Target, a DUF7674 domain-containing protein from Sphingobacteriaceae: MNKINQDEIPDIISAEIPEIKREISELSRENLAGALQVVVSYIRDRITVHEIAKVIYSISLVGWIYNCGNERVKDLIENLFVRSFNGMRKLCSQYEWGLIEKRIPIKLLTVYTKQQY

Starting nanobody, numbered sequentially along the chain: QVQLVESGGGSVQAGGSLRLSCAASGTVDSIYAMGWFRQAPGKEREGVAALKVLSGKTYYADSVKGRFTVSLDNAKNTVYLQMNSLKPEDTALYYCAAKSSFKGRLLSPSSYDYWGQGTQVTVSA

In silico complex, binder last:
């Protein structure tokens, strides 16, 4: 099994979400937390313009990075990206969140569920 | 580690159709893309069709575009190749492959980490 290196993650994000490539390129390559925050901001922006398919895809991409990442990558995604789900939900209608939640990768959804009391 | 098992090969007359299946098992959640490749006797293995798992985006060799369709059933971790309007020059051993890396060209055999055993497709005139 090929694991991704932490320093490859900005390249992956830029390749799969080209709209934020410039913002990602402005970060140091070891700043994974910053890269994830850019993705969170992108998702929040897509929610406000009701581009739900792009939201679902972005979450799926982070789920794939989670699956392939080492323990440090997994910890950052759990404690930064998944922790932001409640903020994303507050921007959605109940219908929109229903569409998104149904498509959250199972490993991220499990983390999110455990983070709720 | 990913295991791939192809099925659906066989013999068909020109103009006919076949549907190939490839079931993936093992660490399937790390797969970035899946593809179909073929090798005729005495020729190099060539890319036929590929699909990015996350986006569903598909890629085709020019020689099969419009005739072949690659698709994925995520629930079954199975990729399909629907082959319509088959021609004798489509005769080959067809391989399913998977890649876990985002790097490399999607129709390049050298980009792929995991391979099935192959299934024969024979198209008679």
């Amino acid at each position: 099994m090929n694991k991704i290196n932490q320093d490859e993650i900005p390249d992956i994000i830029s390749a799969e979400i080209p709209e934020i490539k410039r913002e990602i390129s402005e970060l140091s390559r070891e700043n994974l937390a910053g890269a994830l925050q850019v993705v969170v901001s992108y998702i929040r922006d897509r929610i406000t313009v009701h581009e739900i398919a792009k939201v679902i895809y972005s979450i799926s991409l982070v789920g794939w990075i989670y699956n392939c990442g080492n323990e440090r990558v997994k910890d950052l995604i759990e404690n930064l990206f998944v922790r932001s789900f409640n903020g994303m939900r507050k921007l959605c209608s109940q219908y929109e969140w229903g569409l998104i939640e149904k498509r959250i990768p199972i490993k991220l959804l499990t983390v999110y569920t455990k983070q709720q009391y | 580690q990913v295991q791939l098992v192809e099925s659906g090969g066989g013999s068909v007359q020109a103009g006919g159709s076949l549907r190939l299946s490839c079931a993936a098992s093992g660490t399937v959640d790390s797969i970035y893309a899946m593809g179909w490749f073929r090798q005729a006797p005495g020729k190099e293995r060539e890319g036929v069709a590929a699909l990015k798992v996350l986006s569903g985006k598909t890629y085709y060799a020019d020689s099969v575009k419009g005739r072949f369709t690659v698709s994925l059933d995520n629930a079954k971790n199975t990729v399909y190749l629907q082959m319509n309007s088959l021609k004798p020059e489509d005769t080959a051993l067809y391989y399913c492959a998977a890649k876990s890396s985002f790097k490399g060209r999607l129709l390049s055999p050298s980009s792929y980490d995991y391979w099935g055993q192959g299934t024969q497709v024979t198209v008679s005139a």

All structures and binding outcomes here are computed, and none is measured.

## Mutant 1

With S30D+S55T+S100R, predicted binding weakens sharply. In the starting nanobody, the backbone of Ser30 (CDR1) hydrogen-bonds to target Trp64, Ser55 (CDR2) rests against target Tyr57, and Ser100 (CDR3) grazes the surface. The mutant cannot be placed reliably, and no single substitution can be blamed.

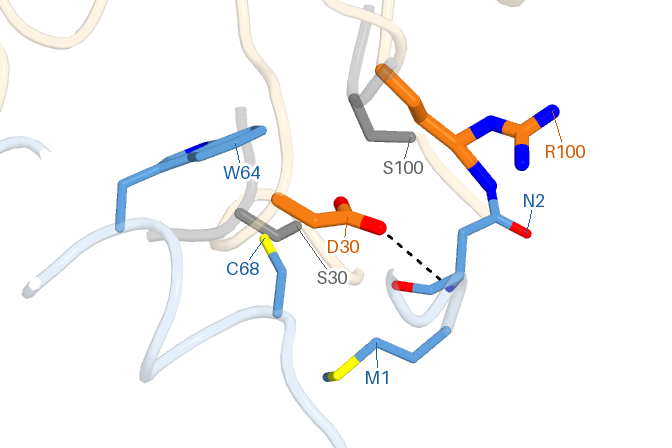
S30D and S100R near target Met1, Asn2, Trp64 and Cys68, with old side chains gray, new ones orange and target residues blue. These views use one predicted model apiece and draw its polar contacts as dashes; some don't hold up in repeat predictions, and the text doesn't count them.

## Mutant 2

Entry for Y32M, in CDR1. Predicted verdict: impaired binder. Binder Tyr32 hydrogen-bonds to target Glu16 and lies against both Glu16 and Trp64. With methionine, the binding mode becomes uncertain, plausibly because it offers neither a hydroxyl for the carboxylate nor a flat ring for the indole.

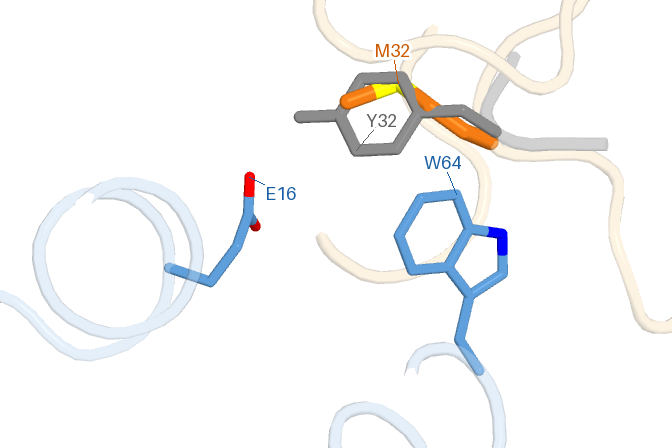
Y32M beside target Glu16 and Trp64.

## Mutant 3

Next is F102Y, in CDR3. Predicted call: no real effect on binding. Either ring covers target Glu8, Asp11 and Ile12, and the added hydroxyl finds no new partner. The starting design remains the parent sequence.

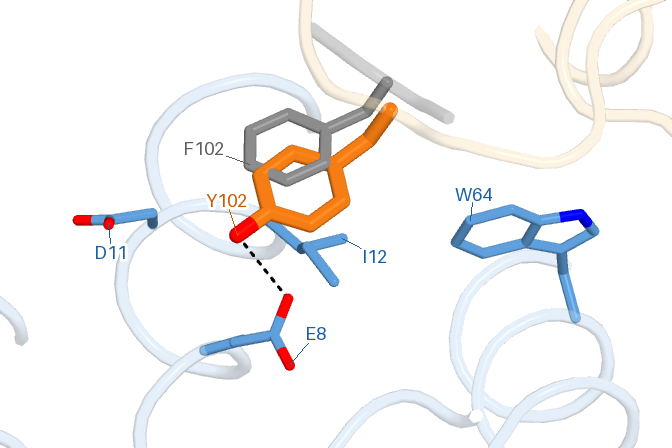
F102Y with target Glu8, Asp11, Ile12 and Trp64.

## Mutant 4

Following S30I+L54F+L106M, the target is expected to be bound better than by the parent sequence. Binder Ile30 keeps the backbone hydrogen bond to target Trp64 and adds a nonpolar contact with Cys68. In CDR2, Phe54 covers target Ser60, Leu61 and Trp64, as leucine does. Position 106 in CDR3 has no lasting contact before or after, and binder Ser55 loses target Tyr57.

Extra hydrophobic burial at 30 or 54 could explain the gain, but their shares cannot be separated. All three substitutions are carried forward.

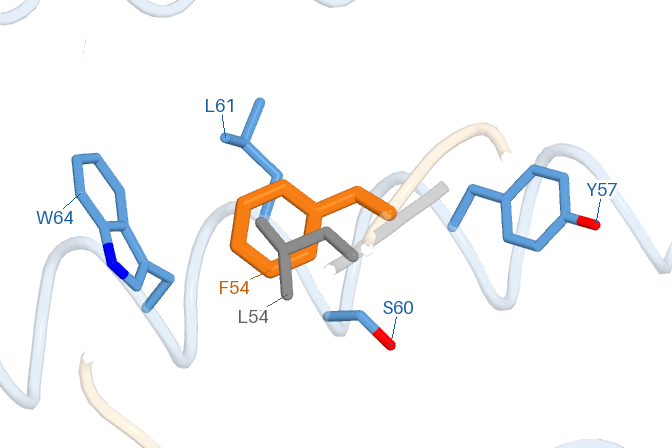
L54F against target Tyr57, Ser60, Leu61 and Trp64.

## Mutant 5

Predicted affinity for Y32F+K103R+D113T drops steeply, and no dependable complex emerges. Phenylalanine removes the hydroxyl that binder Tyr32 offers target Glu16. In CDR3, arginine preserves the charge of Lys103, which pairs with target Glu8, while Asp113 has no stable contact to lose. The missing hydroxyl is a reasonable suspect, though it is not tested alone.

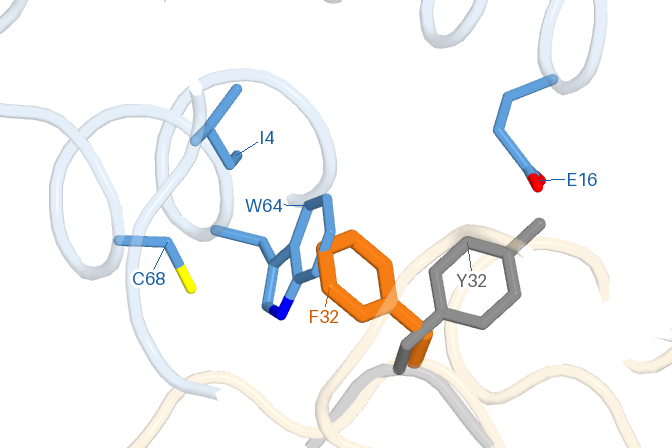
Y32F laid onto the parent pose, with target Ile4, Glu16, Trp64 and Cys68.

## Mutant 6

With Y32P+S100G+F102Y, modelled binding weakens greatly, and the nanobody's placement is unclear. Binder Tyr102 is tolerated in mutant 3, so suspicion falls on the other two. Proline strips away the ring that meets target Glu16 and Trp64 and constrains CDR1, while glycine may loosen CDR3.

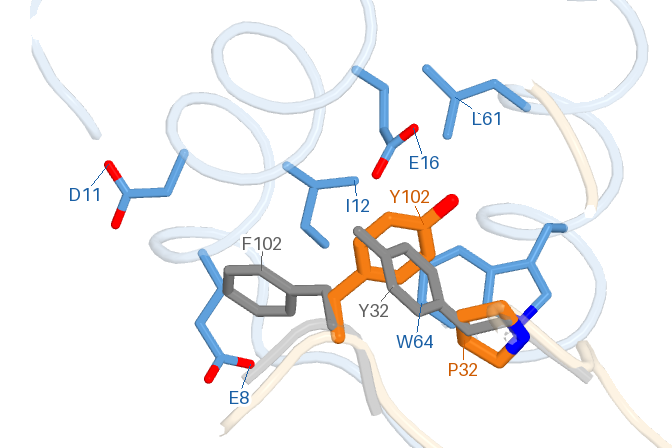
F102Y and Y32P laid onto the parent pose, with target Glu8, Asp11, Ile12, Glu16 and Trp64.

## Mutant 7

Entry for F102H. Predicted verdict: equivalent binder. The smaller, more polar ring keeps target Ile12 and trades Glu8 and Asp11 for Trp64. Together with mutant 3, this suggests that the site accepts various rings that reach Ile12. The parent sequence keeps Phe102.

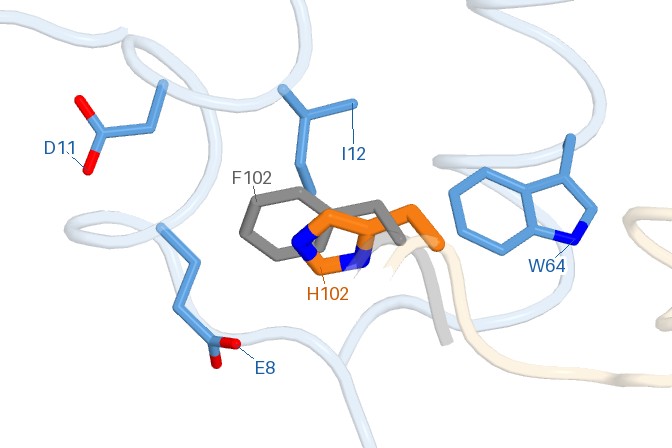
F102H with target Glu8, Asp11, Ile12 and Trp64.

## Mutant 8

For K103N, the predicted call is unchanged binding. The short, neutral asparagine gives up the salt bridge to target Glu8 and only brushes it, and binder Phe102 loses Glu8 too. That ion pair seems to be worth little, perhaps because water competes for both charges. The substitution is not kept.

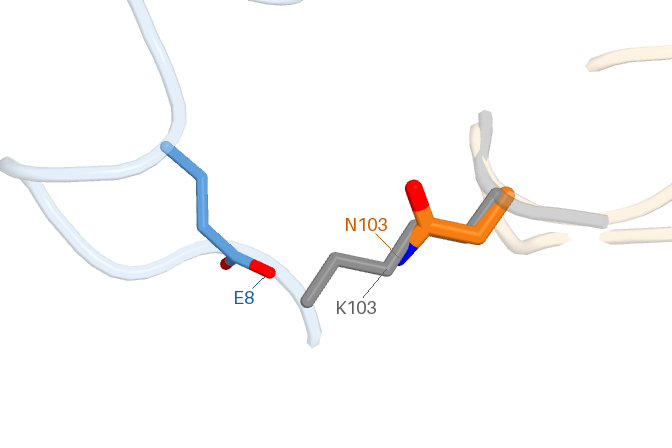
K103N beside target Glu8.

## Mutant 9

Following D29W+I31F+F54Y, the target is predicted to be bound less well than by the parent sequence. In CDR1, Asp29 has a salt bridge to target Lys107 and a backbone hydrogen bond to Asn67, whereas tryptophan only skims Trp64 and Asn67. Binder Ile30 also loses target Cys68, and Phe102 shifts from Glu8 to Ala15.

There are gains: the Phe31 backbone bonds to target Trp64, Tyr54 hydrogen-bonds to target Glu16 and Tyr57, and binder Ser55 regains Tyr57. The CDR1 losses may outweigh these, or burying a hydroxyl at 54 may carry its own cost.

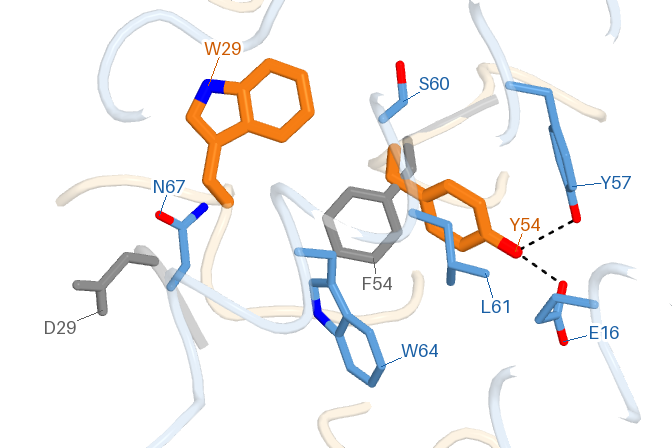
F54Y and D29W, with the parent laid onto the new pose, near target Glu16, Tyr57, Trp64 and Asn67.

## Mutant 10

Predicted affinity for K103R goes up. Binder Arg103 forms its salt bridge with target Asp11 instead of Glu8, and Phe102 also leaves Glu8. Elsewhere, the Ile31 backbone bonds to target Trp64, while binder Lys52 hydrogen-bonds to target Tyr57 and Phe54 settles against it.

The longer reach and broad guanidinium of arginine may let the whole nanobody seat better. The result also points to Y32F or D113T as the trouble in mutant 5. K103R joins the parent sequence.

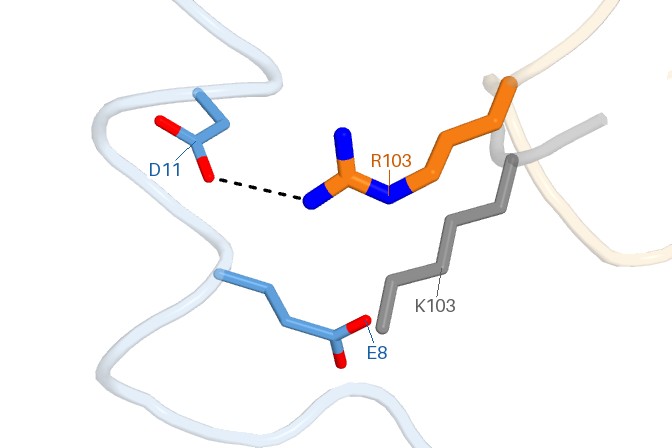
K103R with target Glu8 and Asp11.

## Mutant 11

With D29P+I30L+I31Y, predicted binding holds steady. Binder Pro29 forfeits the salt bridge to target Lys107, Leu30 keeps target Cys68 while exchanging Asn2 for Asn67, and Tyr31 retains the backbone bond to Trp64. The Lys107 pairing therefore looks dispensable here, unless the other changes compensate. The parent sequence stands.

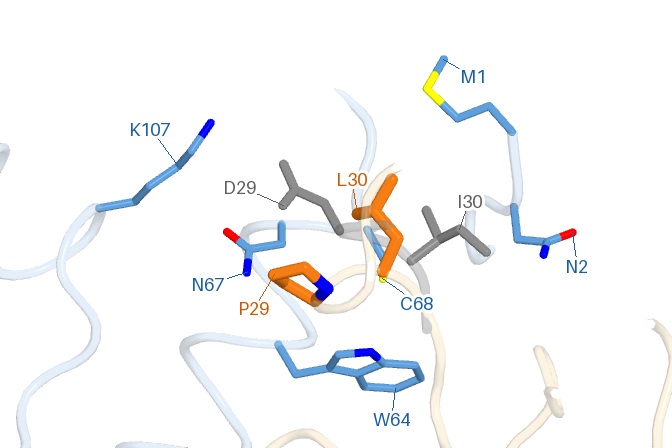
I30L and D29P near target Asn2, Trp64, Asn67, Cys68 and Lys107.

## Mutant 12

Entry for I30S+Y32R+F102V. Predicted verdict: severely impaired binder, with no trustworthy binding mode. Serine shrinks the side chain facing target Cys68, and valine removes the ring over Asp11, Ile12 and Ala15. Arginine could in principle pair with target Glu16, but lacks the aromatic face that tyrosine presents to Trp64. Any of these could contribute.

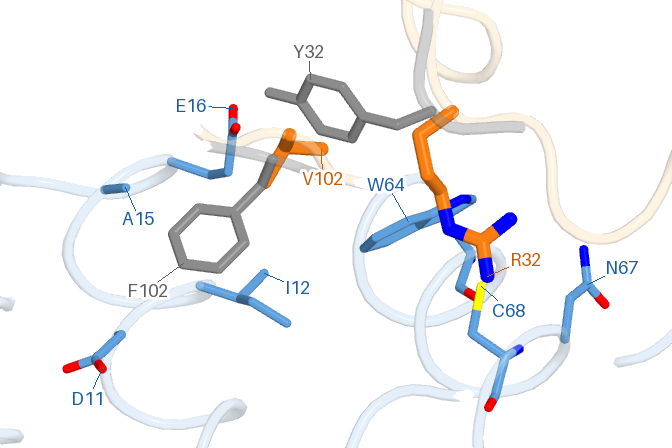
Y32R and F102V laid onto the parent pose, with target Asp11, Ile12, Ala15, Glu16 and Trp64.

## Mutant 13

Next is K57S, in CDR2. Predicted call: enhances binding. Binder Lys57 has no persistent contact, and the serine replacing it comes only lightly against the target's Tyr57. The contacts do not explain the gain, though shedding a long, charged side chain at the rim might help. K57S is carried forward.

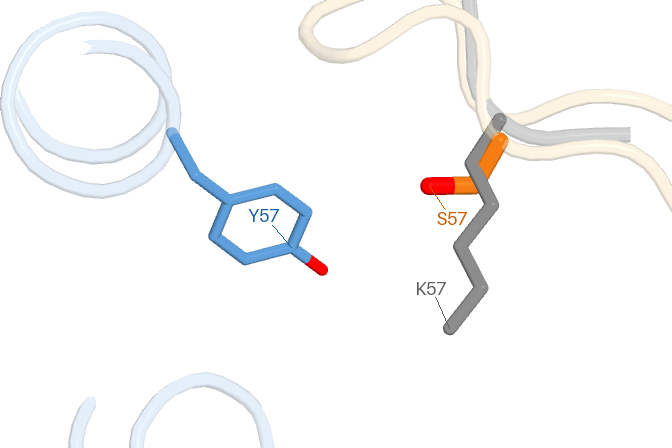
Binder K57S near the target's Tyr57.

## Mutant 14

Following D29F+I30S+F54I, the target is expected to be bound far worse than by the parent sequence, and the complex is poorly defined. The mutant removes the charge facing target Lys107, the hydrophobe against Cys68, and the ring spanning Glu16, Tyr57, Ser60, Leu61 and Trp64. The starting design manages with Ser30 and Leu54, so the damage may be cumulative, or the β-branched isoleucine may fit poorly.

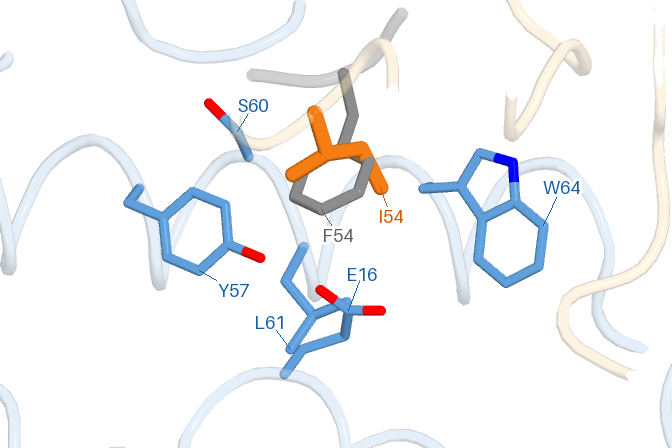
F54I with target Glu16, Tyr57, Ser60, Leu61 and Trp64.

## Mutant 15

Predicted affinity for S100Y rises. Binder Ser100 only grazes target Trp64, whereas tyrosine reaches Lys3 in a target loop, and binder Ile30 gains contact with target Asn67. An aromatic ring suits the aliphatic stem of a lysine, so the gain probably comes from a wider interface. S100Y is kept.

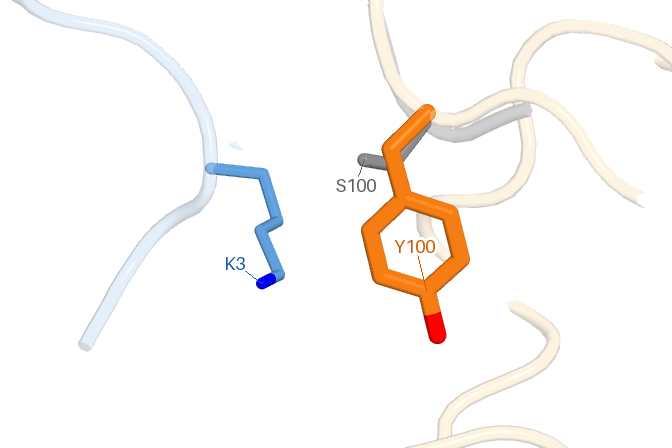
S100Y against target Lys3.

## Final design

Mutant 15 is the best overall. It carries S30I+L54F+K57S+S100Y+K103R+L106M, has a confidently modelled interface, and is predicted to bind far better than the starting nanobody.

Final sequence: QVQLVESGGGSVQAGGSLRLSCAASGTVDIIYAMGWFRQAPGKEREGVAALKVFSGSTYYADSVKGRFTVSLDNAKNTVYLQMNSLKPEDTALYYCAAKYSFRGRMLSPSSYDYWGQGTQVTVSA

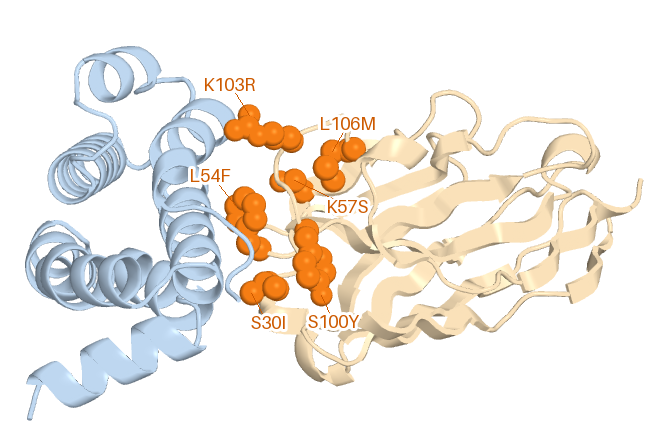
The final complex, with the target pale blue, the binder pale orange and side chains that differ from the start as orange spheres.

## What the target wants

The predictions favor a binder built around target Trp64 and Glu16 on a mostly helical surface. Binder Tyr32 engages both, Lys52 pairs with Glu16, and the backbone at 30 and 31 hydrogen-bonds to Trp64. The best design adds an aliphatic side chain at 30 against target Cys68 and phenylalanine at 54 over Tyr57, Ser60 and Leu61, though neither is tested alone. Binder Asp29 pairs with target Lys107 but appears replaceable in some settings.

In CDR3, the predictions favor tyrosine at 100 for target Lys3, a ring at 102 over Ile12, and arginine at 103 for Asp11. At binder position 57, serine is preferred to lysine.

Above all, they argue against replacing Tyr32, since every mutant lacking it fares worse. Large aromatics at 29 and a return to serine at 30 also warrant caution, although that evidence comes only from combined substitutions.